Biochemist: The target is a dynein light chain from Trichuris, or possibly one domain of it. Its sequence is MGEEVVIRHMEKKLCKEYDRRIRIITAEVHEKMLKVAVRLMCEGLQKKKPINDIAETIVRAFRKAMKHAHWHCVIGKRYGSNVSHEQGYYLYFYVDQLAIMLFRTRERCERDDDYDD

The starting design is a minibinder with this sequence: MASRRELRRLLREVRRAARRLRRALRRLGRRYSARLYIVDRGRGRVVKISVDLGAPDGVPEIFDVSEGDAEQLRELIAYIREAEARVRAAAAQ

Backbone model:
Amino acid sequence: MGEEVVIRHMEKKLCKEYDRRIRIITAEVHEKMLKVAVRLMCEGLQKKKPINDIAETIVRAFRKAMKHAHWHCVIGKRYGSNVSHEQGYYLYFYVDQLAIMLFRTRERCERDDDYDD
Amino acid sequence: MASRRELRRLLREVRRAARRLRRALRRLGRRYSARLYIVDRGRGRVVKISVDLGAPDGVPEIFDVSEGDAEQLRELIAYIREAEARVRAAAAQ
């Protein structure tokens, strides 16, 4: 399939629209949802919103559109080992130097530990 | 290759370290976070932490490792413990 060509074309289109470097690593979502995620990220950066607030905005949009409660989004700079698990993301892209990773969990998540304190 | 028992032990240590870091962050009273996820898709499970320690640029740090790799789990534990140390040092000032 010509997914690589479609992705490169979308990158060029989005780069022109938002005047930012955009690089798509993984896009296993409909084109509409990719555009929504990029728009929310770029708008949030322009408005200087806290990064985690942008991530929450993206996650809310996906939960509304996709009717799935277990969407998660993290945004930031990646550190540590570069593991080959990037295929676990539904959407993984960069805006400038920031990684945006969107994923779901299959089972009851260990996030309960994250909220105990 | 590490045993399943060793991997489970290391995962418990990851969770414990993350809880300590989150507790330390709450004492700062700022908008900080430490969120631990287990992503279960693709070739295996990825343990991910997203940490916002209030860096001047406001950019969270993300650290990913394979759940099935003891060396990587130890690296994650070390990262979380170092983040906790940074938070506690900042709180002492």

Where does it sit?

Structural biologist: Its three strands lie against the target's strand running through V74 to Y79, and against the surface around the target's Y89, F103 and R106. The site mixes hydrophobic patches with charged side chains. All the structures and effects here are computed, with predicted complexes judged at their interface, and none is measured.

Biochemist: Is the R22->M candidate predicted to bind more strongly than the starting design?

Structural biologist: No, about equally. R22, in the binder's first helix, only grazes the target's D114, and methionine makes no lasting contact. The binder's R19 picks up a salt bridge to D114, which may compensate. The starting design remains the current lead.

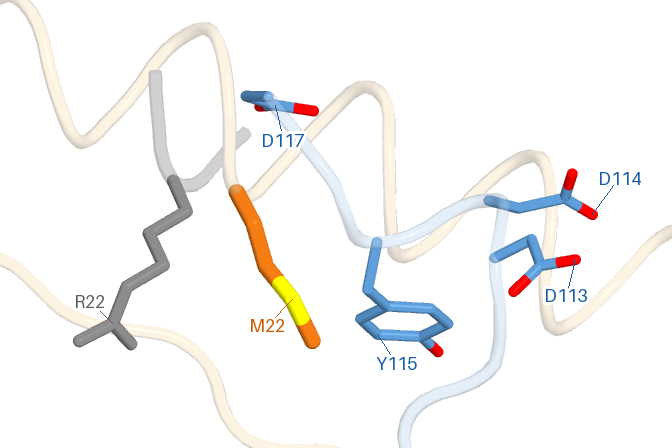
R22->M near the target's D114 and Y115, with the old side chain gray, the new one orange and target residues blue. The close-ups each come from a single predicted structure, whose polar contacts are dashed; the discussion ignores those that don't recur across predictions.

Biochemist: How would you describe the impact of L36->H with Q72->F?

Structural biologist: Negative, most likely. In the binder's first strand, L36 brushes the target's E110 and R111, while Q72, in its second helix, brushes the target's S81 and V83. The candidate has no reliable pose, which such faint contacts don't explain.

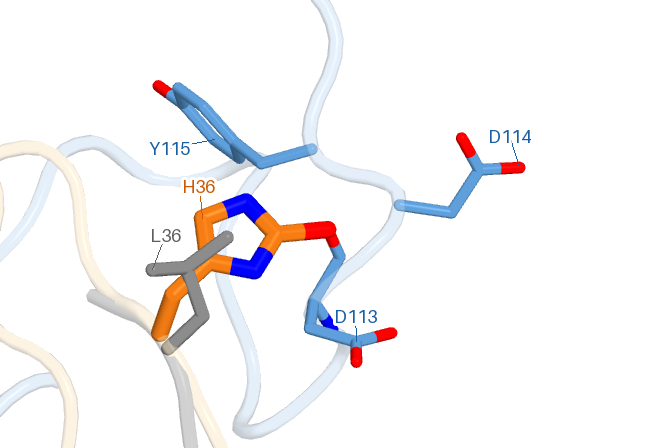
L36->H beside the target's D113, D114 and Y115.

Biochemist: How would binding shift if the binder took on E61->Q?

Structural biologist: It would likely weaken sharply. E61, in the binder's third strand, rests on the target's Y79, and with glutamine the complex cannot be placed confidently. Glutamine keeps the size but removes the charge, so I infer that an acid is useful near the target's K77 and R78, although no salt bridge from E61 appears.

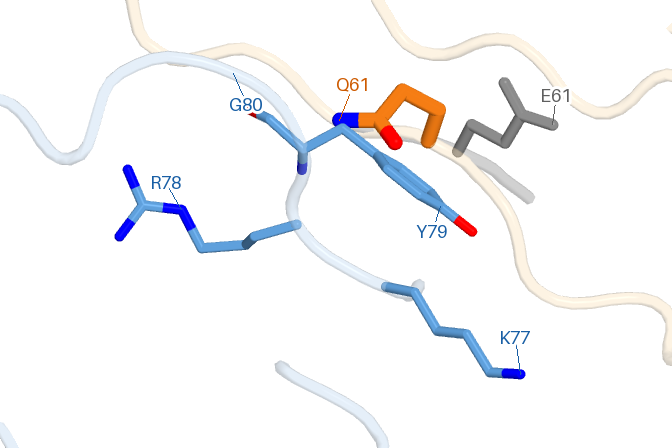
E61->Q, laid onto the earlier design's pose, with the target's K77, R78 and Y79.

Biochemist: Could you check whether V39->W with P60->E gives the target a stronger partner?

Structural biologist: No, a far weaker one is predicted, with no dependable pose. The binder's V39, in the first strand, lies against the target's F103. Its loop residue P60 touches the target's I51 and forms a backbone hydrogen bond with K77. Tryptophan may be too bulky, or losing proline may loosen the loop; the pair doesn't tell us which.

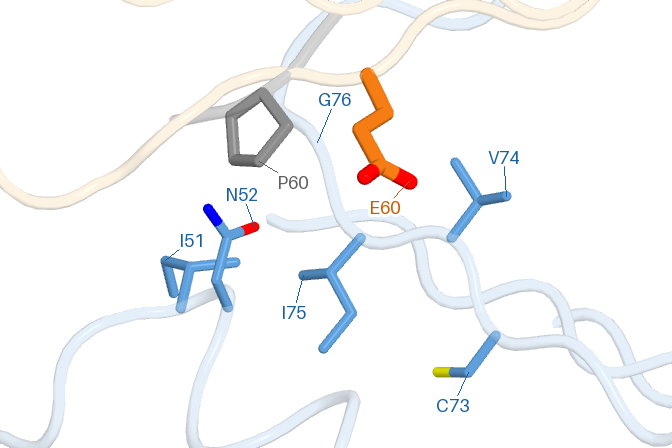
P60->E near the target's I51, N52, I75 and G76.

Biochemist: Does D40->Q with E61->F strengthen binding?

Structural biologist: No, predicted binding gets much weaker, and the pose becomes uncertain. The binder loses the first-strand acid that pairs with the target's R106, along with the glutamate on the target's Y79. Changing E61 was already costly alone, so the contribution of D40 stays unclear.

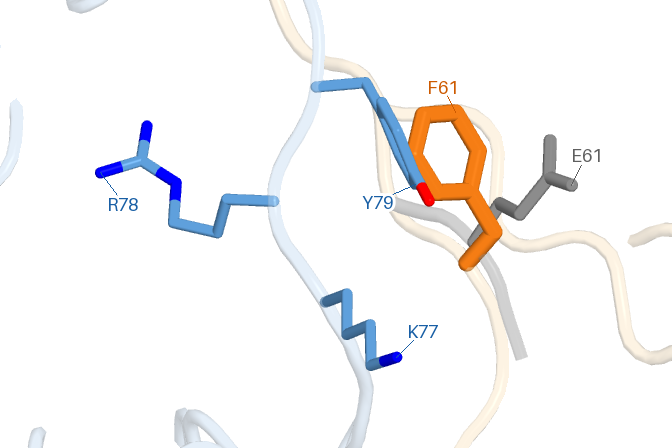
E61->F, laid onto the earlier design's pose, beside the target's K77, R78 and Y79.

Biochemist: True or false: R35->Y strengthens binding.

Structural biologist: False; modelled binding is essentially unchanged. Neither arginine nor tyrosine at this first-strand position keeps in contact with the target, so the interface probably has little use for either. The current lead stays.

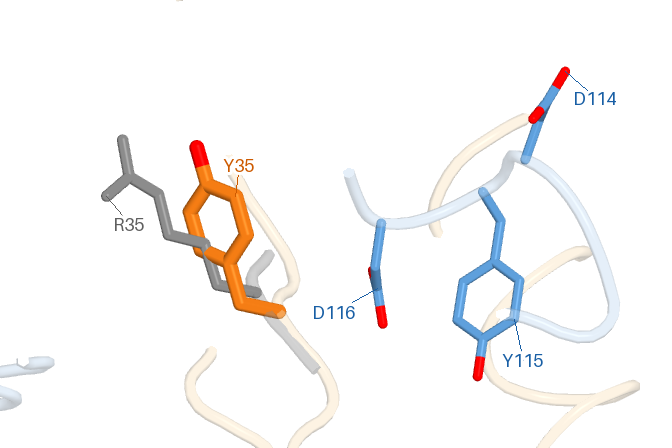
R35->Y with the target's D114, Y115 and D116.

Biochemist: Is the I38->F candidate a stronger binder than the current lead?

Structural biologist: Yes, it is predicted to be stronger. Isoleucine in the first strand leans on the target's E110. Phenylalanine instead lies against the target's R106 and C109, and its backbone hydrogen-bonds to that of R106. The binder's R45 and E67 also reach R106, E67 through a salt bridge, while its S50 eases off the target's V74. A flat ring suits an arginine side chain and may help settle this region. This becomes the current lead.

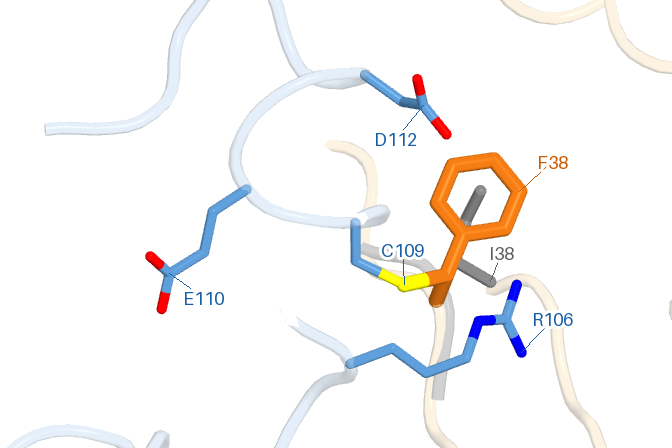
I38->F among the target's R106, C109 and E110.

Biochemist: What impact would R19->A with E67->L have on binding?

Structural biologist: Strongly negative, most likely, and no convincing pose emerges. In the current lead, R19 in the first helix has no stable target contact, while the loop residue E67 pairs with the target's R106. Leucine cannot make that salt bridge, a plausible cause, but the mutations aren't separated.

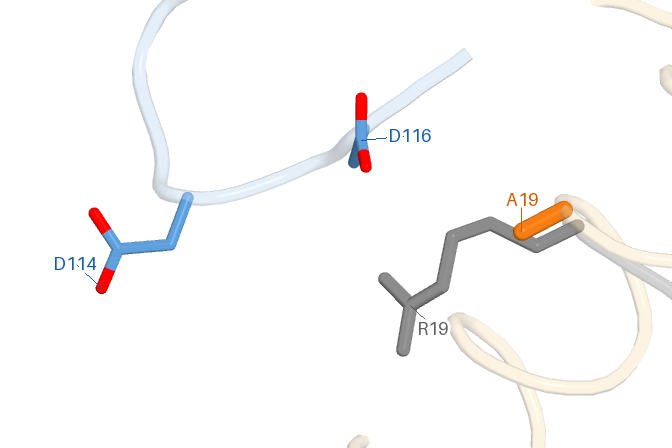
R19->A near the target's D114 and D116.

Biochemist: How would binding shift with Y37->W and I62->N?

Structural biologist: It would likely weaken greatly, with no trustworthy pose. The binder's Y37, in the first strand, covers the target's H72, V74, F103 and T105. Its I62, in the third, nestles against the target's V74, I75, G76 and M101, with backbone hydrogen bonds to K77 and Y79. A larger ring could crowd the first patch, and a polar amide is a poor match for the second. Either could be responsible.

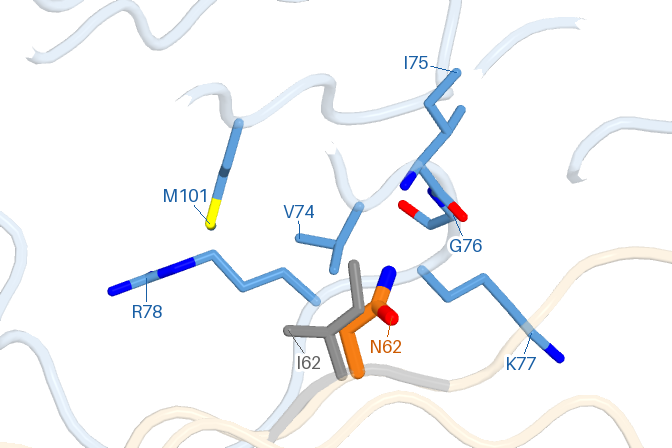
I62->N against the target's V74, I75, G76 and M101.

Biochemist: Would V39->P give the target a stronger partner than the current lead?

Structural biologist: No, an equivalent one, by prediction. Valine touches the target's G88 and F103. Proline keeps F103, gives up G88 and adds a backbone hydrogen bond to the target's R106, while the binder's D40 comes against the target's R104. Proline often disrupts strands, but a compact residue seems acceptable here. The current lead keeps valine.

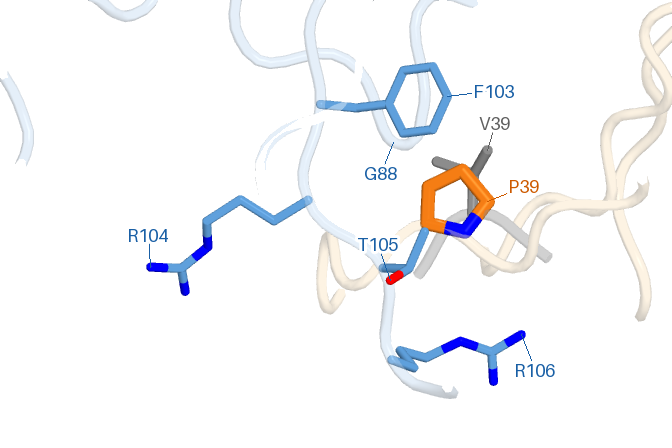
V39->P with the target's G88, F103 and R106.

Biochemist: Does L36->F with V59->A strengthen binding?

Structural biologist: No, computed binding gets far weaker. The binder's L36 has no lasting target contact, and phenylalanine merely skims the target's E110 to D113. Its loop residue V59 sits on the target's G76, K77 and L98, whereas alanine reaches only K77. The pose moves, and the binder's F38 loses its hold on the target's R106. Lost hydrophobic packing may contribute, though neither mutation is isolated.

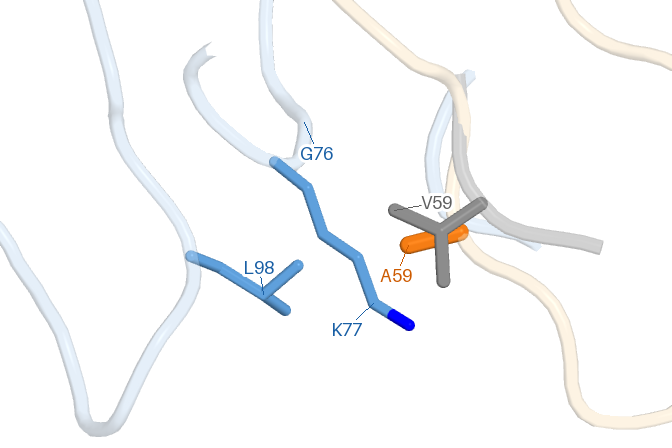
V59->A beside the target's G76, K77 and L98.

Biochemist: True or false: Y32->V with E75->Y strengthens binding.

Structural biologist: False; binding is expected to be much weaker, and the placement is unreliable. The binder's loop residue Y32 makes no regular target contact, while E75, in its second helix, hydrogen-bonds to the target's S81. Tyrosine could upset that bond, or valine could disturb the binder's own fold, but both are conjecture.

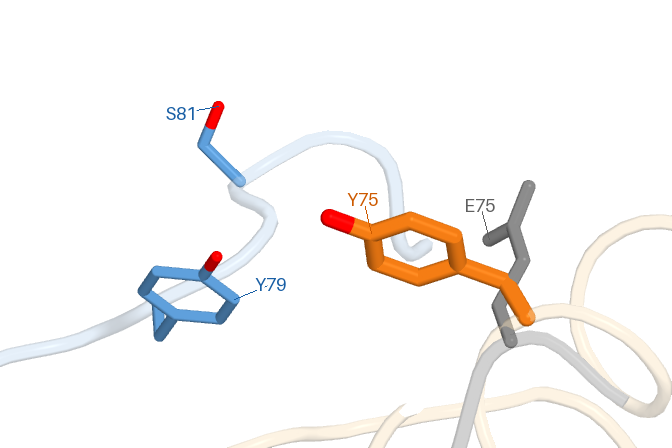
E75->Y near the target's Y79 and S81.

Biochemist: Is the candidate with S33->N and E61->F stronger than the current lead?

Structural biologist: No, it is predicted to be far weaker and has no settled pose. The binder's S33, in the first strand, is only just in reach of the target's N52, and E61 still rests on the target's Y79. Every candidate replacing E61 has fared badly, consistent with a need for the acid, so this says little about asparagine.

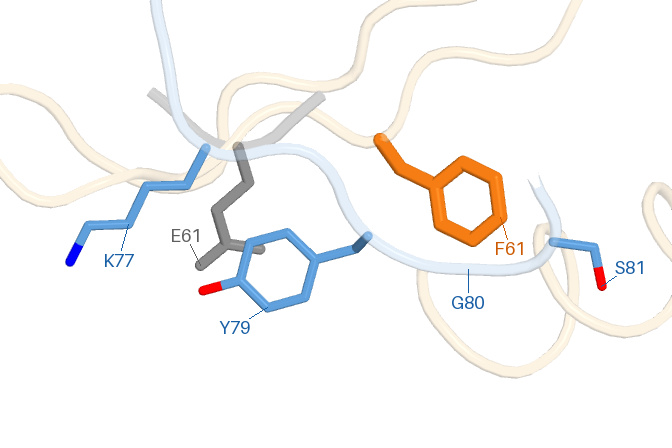
E61->F, laid onto the earlier design's pose, near the target's K77, Y79 and G80.

Biochemist: How would you describe the impact of R22->M with R41->E?

Structural biologist: Negative, most likely. The binder's R41, in the first strand, forms a salt bridge with the target's E28 and lies along G88 and Y90. Glutamate touches the target's Y90 and R104 but loses the bridge, and the binder's R15 ends up near the like-charged target R106. The charge reversal is suspect. However, in the current lead R22 pairs with the target's D114, which methionine cannot do, so its earlier neutrality may not carry over.

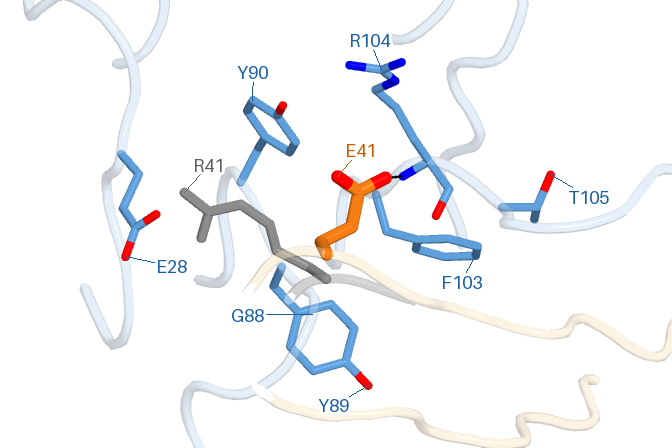
R41->E among the target's E28, G88, Y90 and R104.

Biochemist: How would binding shift if the binder took on V39->I?

Structural biologist: It would likely weaken. Isoleucine keeps the target's F103 but loses G88. Proline lost that contact without penalty, so the contacts alone don't explain it. My inference is that there is little room here for anything larger than valine.

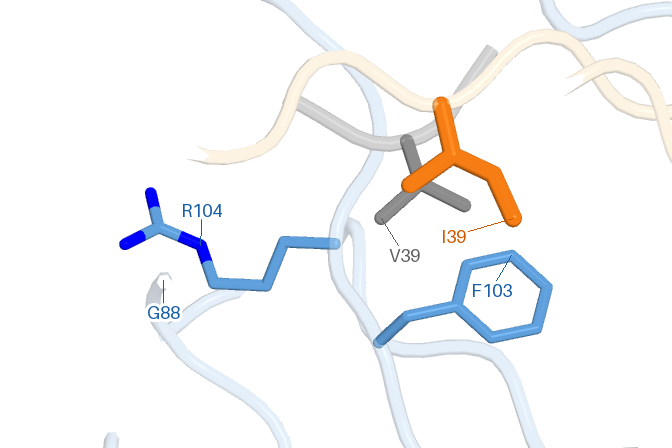
V39->I with the target's G88, F103 and R104.

Biochemist: Could you check whether R41->Y gives the target a stronger partner?

Structural biologist: No, the prediction is a weaker one. Tyrosine lies against the target's E28, G88, Y89 and Y90, but the salt bridge to E28 becomes a neutral hydrogen bond. Elsewhere, the binder's R15 pairs with the target's E110, its R35 nears the like-charged target R111, and its K48 leaves the target's V74. Both replacements of R41 remove the positive charge, suggesting that extra packing cannot stand in for it.

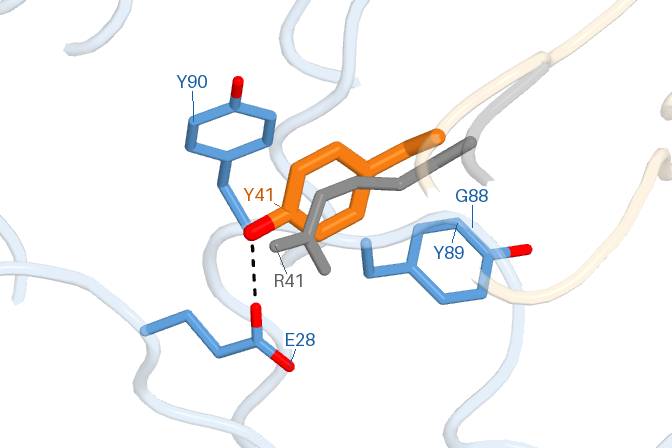
R41->Y against the target's E28, G88, Y89 and Y90.

Biochemist: Does V46->I with S50->Q strengthen binding?

Structural biologist: Yes, it strengthens predicted binding. Both sit in the binder's second strand. V46 hardly reaches the target's Q87 and Y89, whereas isoleucine settles onto Y89. S50 only grazes the target's V74, whereas glutamine lies against it and hydrogen-bonds to the target's N52 and the backbone of I75. Each longer side chain appears to close a gap, though I cannot divide the credit. This is now the current lead, with F38 retained.

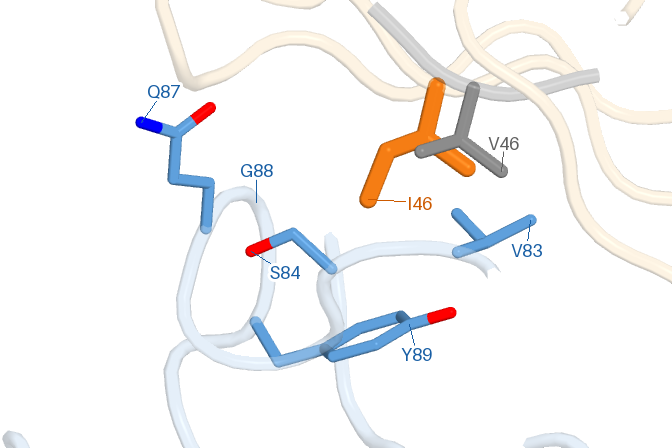
V46->I near the target's V83, Q87 and Y89.

Biochemist: True or false: K48->L with F63->Y strengthens binding.

Structural biologist: True, modelled binding improves. The binder's K48, in the second strand, lies on the target's V74, Y89 and F103 and hydrogen-bonds to Y89. Leucine retains just the packing on V74 and Y89, but may spare the cost of burying a charge there. In the third strand, tyrosine covers the target's Y79 and G80 as phenylalanine did. The gain belongs to the pair, and comes despite the binder's R15 approaching the like-charged target R106. Both mutations are kept.

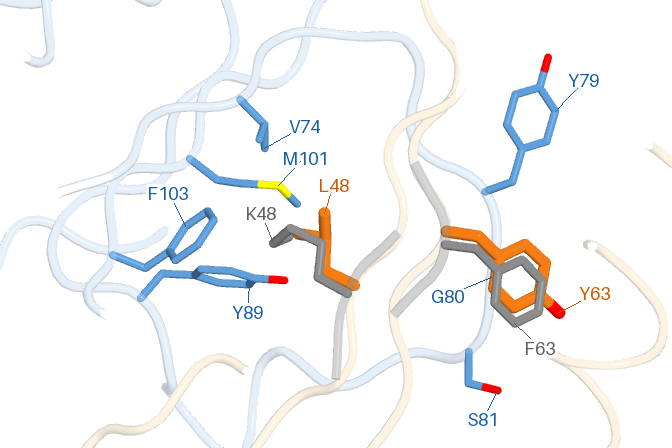
K48->L and F63->Y with the target's V74, Y79, G80 and Y89.

Biochemist: Which design comes out best overall?

Structural biologist: That last candidate, combining I38->F, V46->I, S50->Q, K48->L and F63->Y. It is predicted to bind far better than the starting design, with a confidently modelled interface. Its sequence is MASRRELRRLLREVRRAARRLRRALRRLGRRYSARLYFVDRGRGRIVLIQVDLGAPDGVPEIYDVSEGDAEQLRELIAYIREAEARVRAAAAQ

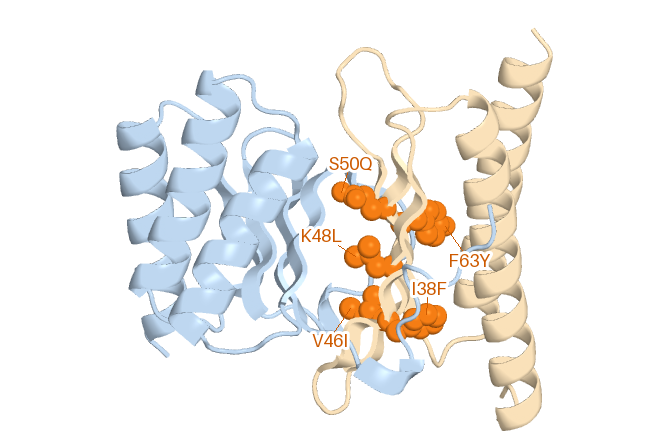
The final complex, with the target pale blue, the binder pale orange and side chains that differ from the start as orange spheres.

Biochemist: So what does this target want from a binder?

Structural biologist: The predictions favor backbone pairing with the target's K77 and Y79 through binder P60 and I62, and with the target's R104 and R106 through binder D40 and F38. Around that, they favor fitted hydrophobic side chains: V59 and I62 along the target's strand, Y37 and a compact residue at 39 on the target's F103, and an aromatic ring at 38 against its R106. Binder I46 with Q50, and L48 with Y63, are favored as pairs, supplying nonpolar cover for the target's V74, Y89 and Y79 and an amide that reaches its N52.

For charge, they favor keeping binder E61, and R41 opposite the target's E28. The best design also retains D57, D64 and E67 facing the target's K77, R78 and R106, though none is tested alone. The predictions argue against enlarging position 39 or removing the charge at 41 or 61. Less certainly, since those mutations come in pairs, they discourage shrinking V59 or making I62 polar.